The binder, a 120-residue nanobody, covered a surface of a bacterial YlxR domain-containing protein formed by a helix near the C-terminus, the loop that follows it and a neighbouring strand.

Target sequence: MGRKGIPGQRHIPQRTCAGCGAKRPKREMVRIVRLANGEVAVDTTGKRPGRGTYLCPVLSCWETALKRGRLDHALRGPLSSQDRDALRAYALAHLSPRPEAKEA

Starting binder sequence: EVQLVESGGGLVQPGGSLRLSCAASGFEIRFDAMSWVRQAPGKGLEWIGRIYIGGGTDYNPSLKSLVTISRDNSKNTLYLQMNSLRAEDTATYYCATYLEIFFRSPMAYWGQGTTVTVSS

The predicted pose of the binder on its target:
Amino acid sequence: MGRKGIPGQRHIPQRTCAGCGAKRPKREMVRIVRLANGEVAVDTTGKRPGRGTYLCPVLSCWETALKRGRLDHALRGPLSSQDRDALRAYALAHLSPRPEAKEA
Amino acid sequence: EVQLVESGGGLVQPGGSLRLSCAASGFEIRFDAMSWVRQAPGKGLEWIGRIYIGGGTDYNPSLKSLVTISRDNSKNTLYLQMNSLRAEDTATYYCATYLEIFFRSPMAYWGQGTTVTVSS
């Protein structure tokens, strides 16, 4: 009975969004990783090796992170124009243009 | 292997309701926007709507009042609720996603579809 009433010994890992700076549970965020070949990719498994950073699944966070070298700093190197275009394309394809929806 | 399997289609009377399911495997739907599309016999594809990774939805304006897209990330399953069905809703219904193996080599995946027949 009391298992739900005890927050648990398991701490849910938190990560900071490179766009907005909010701390959120890791599983609610999208990981961006610099791969061994230097390319930058979305990590849809959470397990791809490489330096990673996190973004909220919110379009404005991605727009902010792509500006002014935020992702460059977080991923320890410059993003190519191709990297930026691919991340922008992912965001437009998979993130809501409206920031409101909560999901059950 | 990535698979999408639609189910829940069948024969329904006009005015009825139906919920379709799309079971995904080989990837986690919480990381990909998912869409429903349909194809009536002899017609082209018609986009129904999309659910985004943050949970927001967009719908074809002509269908918005009749359909609701939802998902259960713990079951890796996408849903389409359809209400007030009419003969013109007779179609094969597909779920679809757009998966990137690398951000420069995207691949589209579709299920085999589930058929809904609305009989007057």

All structures and binding effects described here were model predictions, and experiments might show something different. Residues were numbered sequentially along each chain, without an antibody numbering scheme.

In the starting design, CDR1 and CDR2 met around target H94, CDR2 continued along the target loop from L95 to R98, and CDR3 reached the strand and the start of the helix. Each design was compared with the template, the best design up to that point, and substitutions were carried forward only where stated.

## Design 1: Y98L

Binder Y98, in CDR3, made only marginal contact with target H94. Following Y98L, the complex showed improved predicted binding, and this design became the template. The leucine was just as peripheral to H94, so its own contacts did not explain the gain. Elsewhere, binder G54 gained a backbone hydrogen bond with target E103, suggesting that the smaller side chain let the loops settle differently.

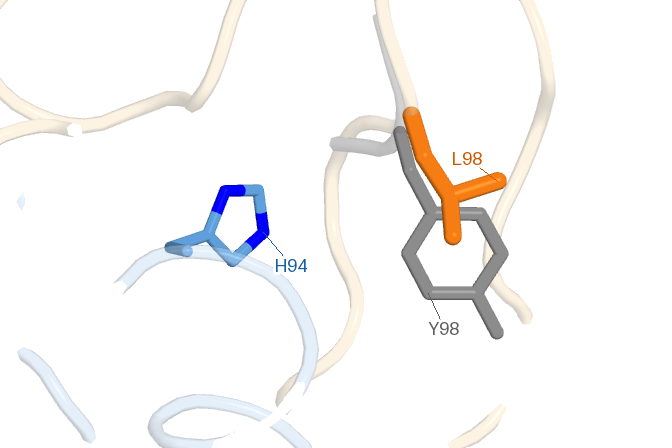
Y98L beside target H94, with the old side chain in gray, the new one in orange and the target in blue. Throughout, dashed lines are the polar contacts of just the one model drawn; the text counts only contacts that most of the models share.

## Design 2: D58G

Binder D58, in CDR2, formed a salt bridge with target R98. The D58G variant showed far poorer predicted binding, and no reliable bound structure emerged. Glycine has no carboxylate to pair with arginine and also loosens the backbone, either of which could have contributed.

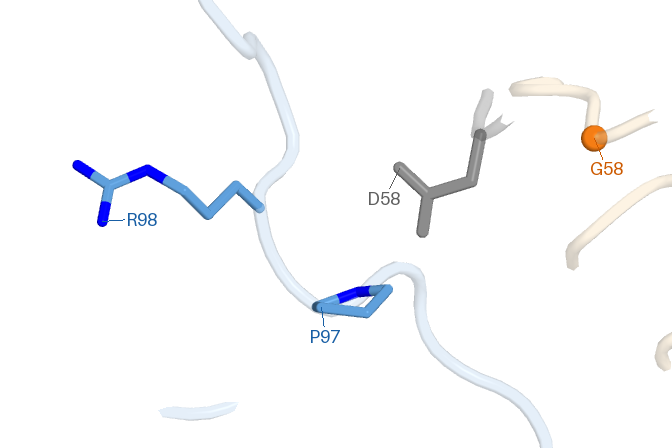
D58G with target P97 and R98.

## Design 3: Y52V and D58S

Binder Y52 lay against target H94, L95, S96 and P97, while D58 paired with target R98. With the template as the baseline, Y52V plus D58S sharply lowered predicted affinity. The binder could not be placed with confidence. An aromatic ring and a charge had been removed together, so their effects could not be separated.

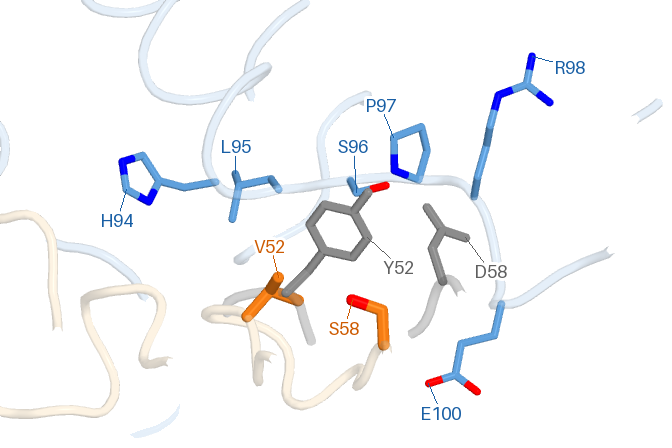
Y52V and D58S with target H94 to R98 and E100.

## Design 4: Y52V

Y52V alone replaced the ring lying along target H94 to P97 and left binder D58 in place. On the computed evidence, it was a large loss for binding. No dependable complex was obtained, but the short, branched valine probably could not cover the stretch of loop that tyrosine had spanned.

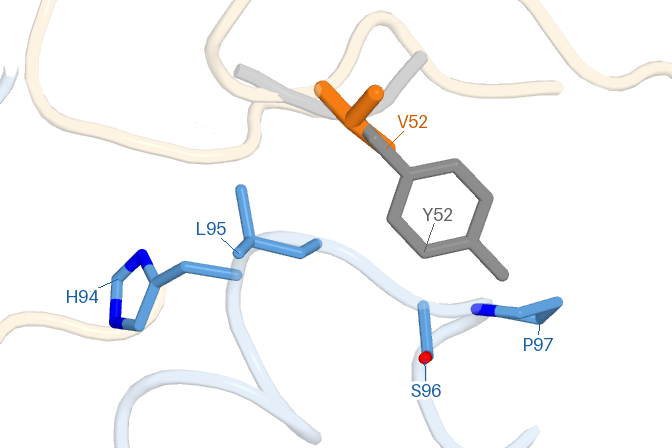
Y52V with target H94, L95, S96 and P97.

## Design 5: Y52L and G56N

Y52L replaced the same ring, and G56N added a side chain where the binder had only grazed target E100. After both substitutions, the binder was predicted to bind much more loosely, and its placement was uncertain. Given the valine result, leucine may also have been a poor substitute for the flat ring, although this design did not exclude an effect of G56N.

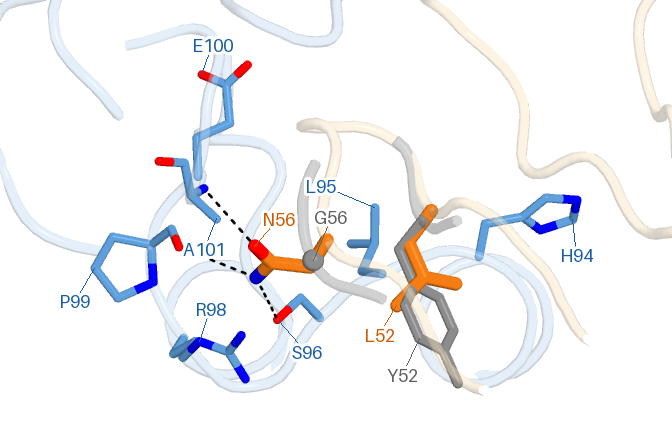
Y52L and G56N with target H94 to S96 and R98 to A101.

## Design 6: G54V

Binder G54 shared a backbone hydrogen bond with target E103. Following G54V, the modelled complex showed severely impaired binding, with no well-defined arrangement to inspect. Glycine permits backbone angles and close approaches that valine does not, so the substitution may have distorted or crowded the CDR2 turn.

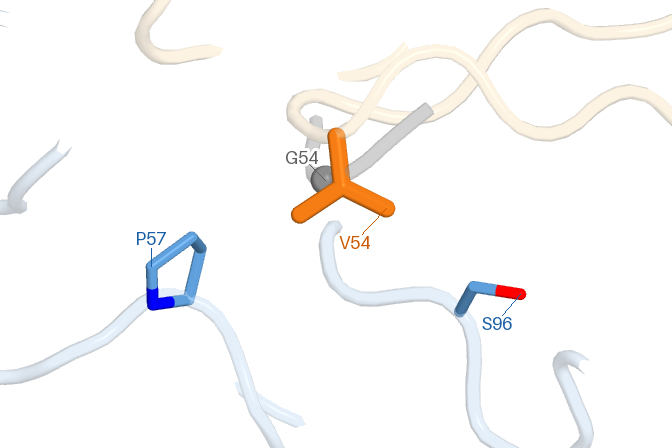
G54V with target P57 and S96.

## Design 7: E100F

Binder E100, in CDR3, had no persistent contact with the target. The E100F variant showed better predicted binding and became the template, retaining Y98L. The phenylalanine rested on target A89, Y90 and H94, a largely nonpolar helix face that probably suited a ring better than a carboxylate.

Other contacts shifted too. Binder D32 and R104 gained hydrogen bonds to target H94 and Q82, respectively, and binder F103 reached target Y90. Binder I53 lost contact with Y90, and binder R71 stopped packing against target E103.

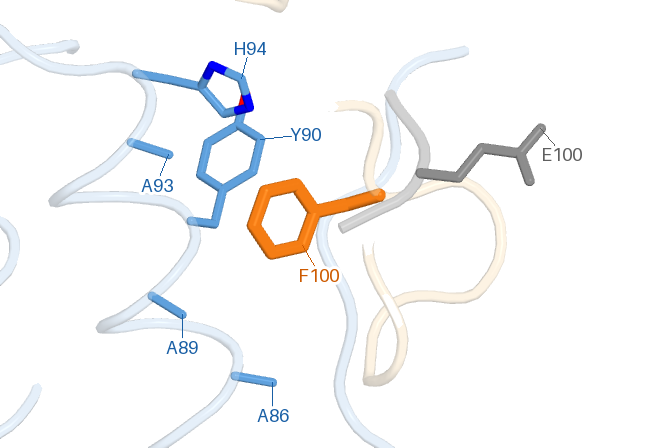
E100F with target A86, A89, Y90, A93 and H94.

## Design 8: F31Y

Binder F31, in CDR1, leaned on target T44 and hydrogen-bonded through its backbone to target Y90. Relative to the template, F31Y kept predicted affinity near baseline. Tyrosine preserved both interactions, and its added hydroxyl apparently found no useful partner.

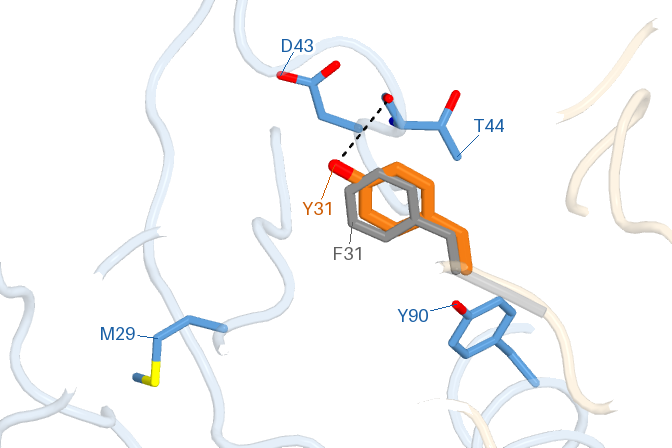
F31Y with target M29, D43, T44 and Y90.

## Design 9: F103A and R104Q

Binder F103 sat among target A41, V42, A86, L87 and Y90, between strand and helix. Its neighbour R104 formed salt bridges with target E39 and D83 and a hydrogen bond to Q82. Taken together, F103A and R104Q amounted to a predicted loss for binding. Alanine only brushed A86, while glutamine packed against Q82 and bonded to its backbone but made no salt bridges. Reduced nonpolar burial, the missing charge or both could have been responsible.

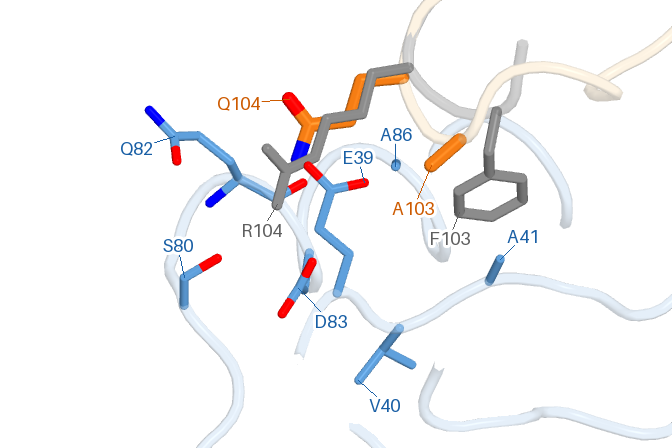
F103A and R104Q with target E39 to A41, S80, Q82, D83 and A86.

## Design 10: D32N and F103L

Binder D32 touched and hydrogen-bonded to target H94, and F103 occupied the nonpolar patch between strand and helix. After D32N and F103L, the binder was expected to bind more tightly, and both substitutions entered the template.

N32 stayed against H94 without the hydrogen bond, while L103 contacted target V40, A86 and L87. Binder I53 regained target Y90, and binder R104 lost its packing and salt bridge with target E39. Leucine may have fitted the patch better, or a neutral amide may have been easier to bury than aspartate, but neither substitution was tested alone.

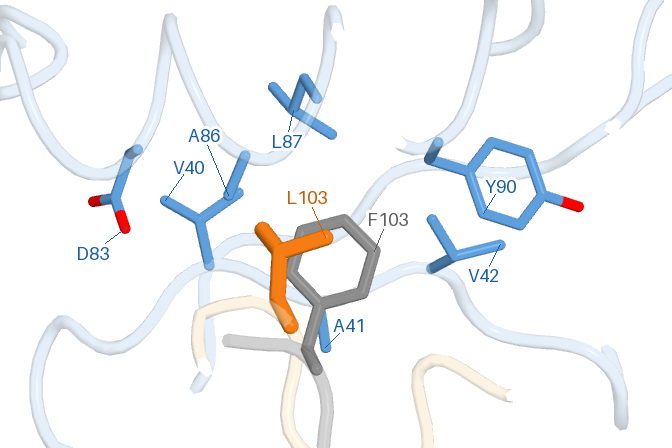
F103L with target V40 to V42, D83, A86, L87 and Y90.

## Design 11: G56N

In this template, binder G56 lay just within reach of target A101. Following G56N, the complex showed essentially unchanged predicted binding. Asparagine packed against target S96 and hydrogen-bonded to it and to the backbone of P99, while binder Y52 lost contact with target P97. That loss, or the cost of stripping water from the amide, may have offset the new bonds. The result also pointed toward Y52L as the likelier cause of the drop in design 5, although the template differed.

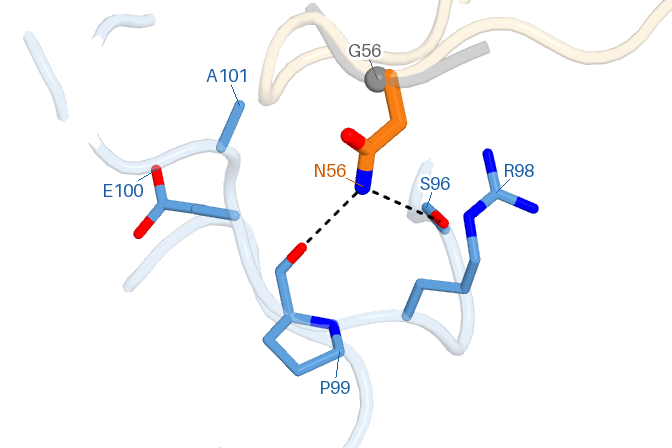
G56N with target S96 and R98 to A101.

## Design 12: E28N

Binder E28, in CDR1, made only glancing contact with target T44. The E28N variant showed about the same computed binding. Asparagine remained equally marginal, suggesting that the charge mattered little at this edge of the interface.

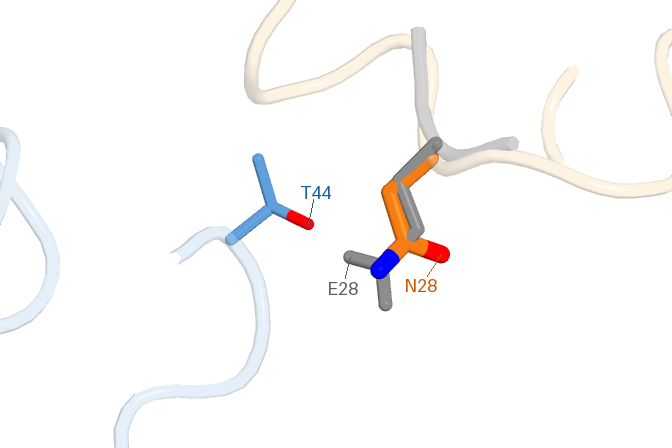
E28N with target T44.

## Design 13: F100M

Binder F100 covered target A89, Y90, A93 and H94. Against the template, F100M greatly lowered predicted affinity. Methionine kept A89 and Y90 but no longer engaged A93 or H94. Binder L103 traded target A86 for A41 and Y90, and binder R104 recovered its salt bridge with target E39. Hydrophobicity alone seemed insufficient here, probably because a flexible chain covered the helix less fully than a rigid ring.

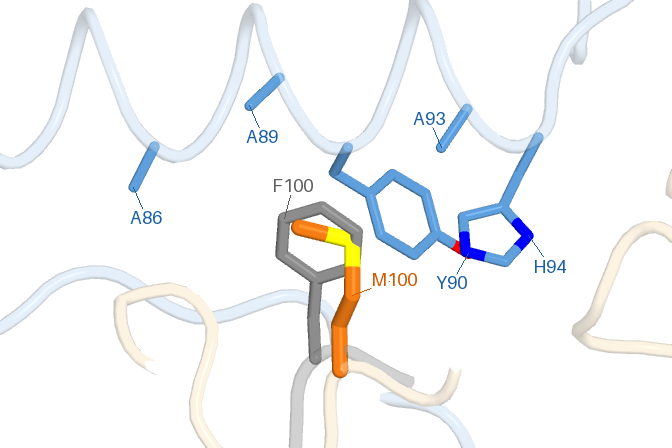
F100M with target A86, A89, Y90, A93 and H94.

## Design 14: I51K

Binder I51, in CDR2, scarcely reached target E103. As modelled, I51K was a non-event for binding. Lysine made no lasting target contact, despite its potential to pair with glutamate. Binder I53 lost its contact with target Y90, apparently at little cost.

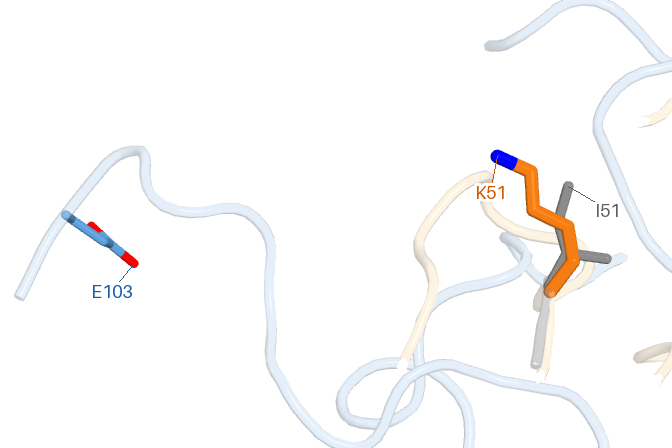
I51K with target E103.

## Design 15: F31Y and I101D

Binder F31 contacted target T44 and Y90, whereas I101, in CDR3, had no stable target partner. After F31Y and I101D, the binder was predicted to bind more loosely. Y31 kept the existing contacts and D101 made no steady ones, but binder L103 lost target V40 and binder R104 lost a hydrogen bond to target S80. Because F31Y had been neutral on an earlier template, I101D was the likelier cause, perhaps by unsettling CDR3.

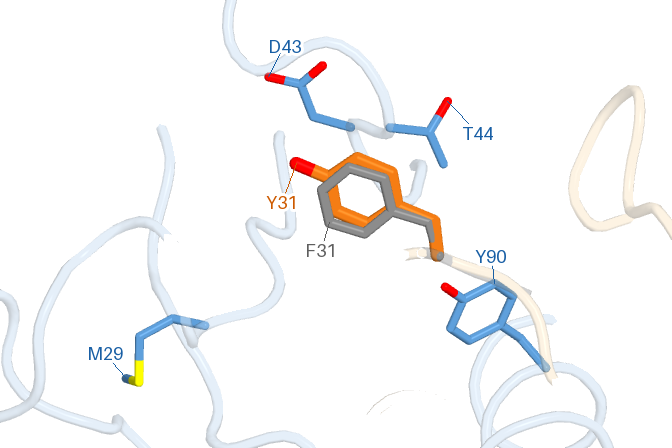
F31Y with target M29, D43, T44 and Y90.

## Design 16: R30F

Binder R30, in CDR1, hydrogen-bonded to the backbone of target R27. Following R30F, the complex showed little change in predicted binding. Phenylalanine lay against target R27 and E28 instead, and this packing plausibly compensated for the lost bond.

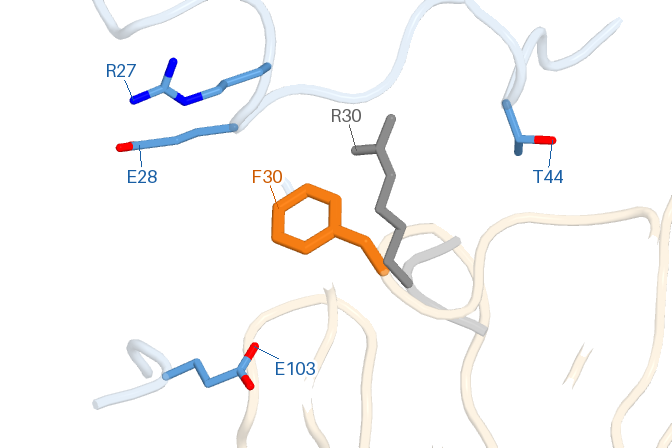
R30F with target R27, E28, T44 and E103.

## Design 17: A33V

Binder A33 sat against target H94 and bonded to it through its backbone. The A33V variant showed poorer predicted binding. Valine retained both interactions, so the contacts did not explain the decline. Its extra bulk may have crowded the loops gathered around H94.

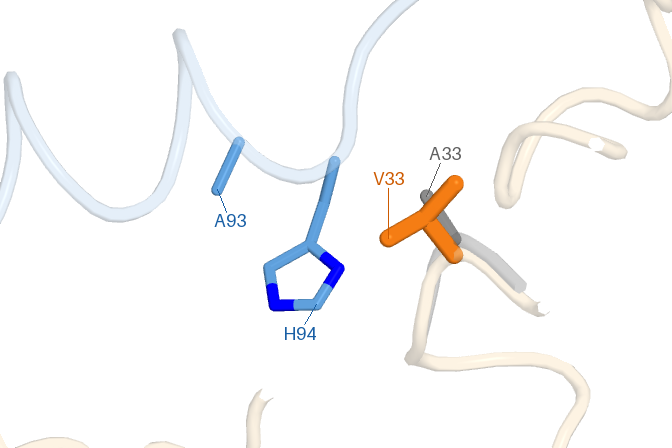
A33V with target A93 and H94.

## The resulting design and the target's preferences

Design 10 was the best overall. It carried D32N, Y98L, E100F and F103L and was predicted to bind far better than the starting design, with moderate confidence in the modelled interface.

Final binder sequence: EVQLVESGGGLVQPGGSLRLSCAASGFEIRFNAMSWVRQAPGKGLEWIGRIYIGGGTDYNPSLKSLVTISRDNSKNTLYLQMNSLRAEDTATYYCATLLFIFLRSPMAYWGQGTTVTVSS

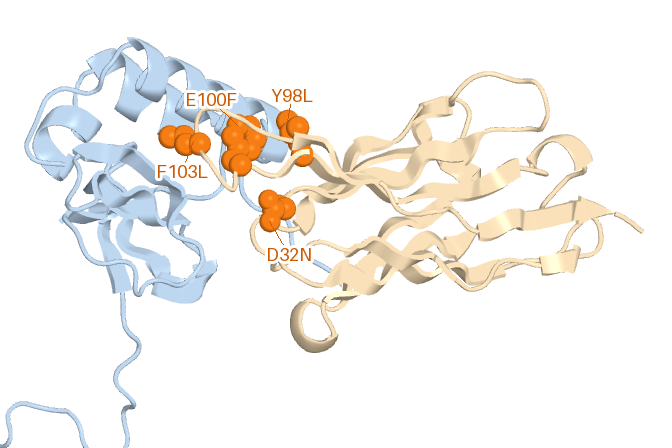
The whole final complex, with the target in pale blue, the binder in pale orange and side chains that differ from the start as orange spheres.

The modelled interface centred on target H94, which was surrounded by binder N32, A33, Y52, I53 and F100 and hydrogen-bonded to the backbones of A33, I53 and L98. The predictions favored aromatic rings at binder positions 100 and 52, covering the target helix and the following loop, respectively. They also favored aspartate at binder position 58, opposite target R98, and small residues at 33 and 54. Leucine was preferred to tyrosine at binder position 98, probably for indirect reasons.

Evidence from paired substitutions was less specific. It supported a sizeable nonpolar side chain such as leucine at binder position 103, between the target's strand and helix, with arginine at 104 near target D83 and asparagine at 32.

Binder positions 28, 30, 31, 51 and 56 tolerated the single substitutions tried without a predicted benefit, even when hydrogen bonds were added. The predictions disfavored replacing the rings at 52 and 100 with nonaromatic chains, removing the aspartate at 58, placing valine at 33 or 54, trimming 103 while neutralizing 104 and, probably, putting an acidic residue at 101.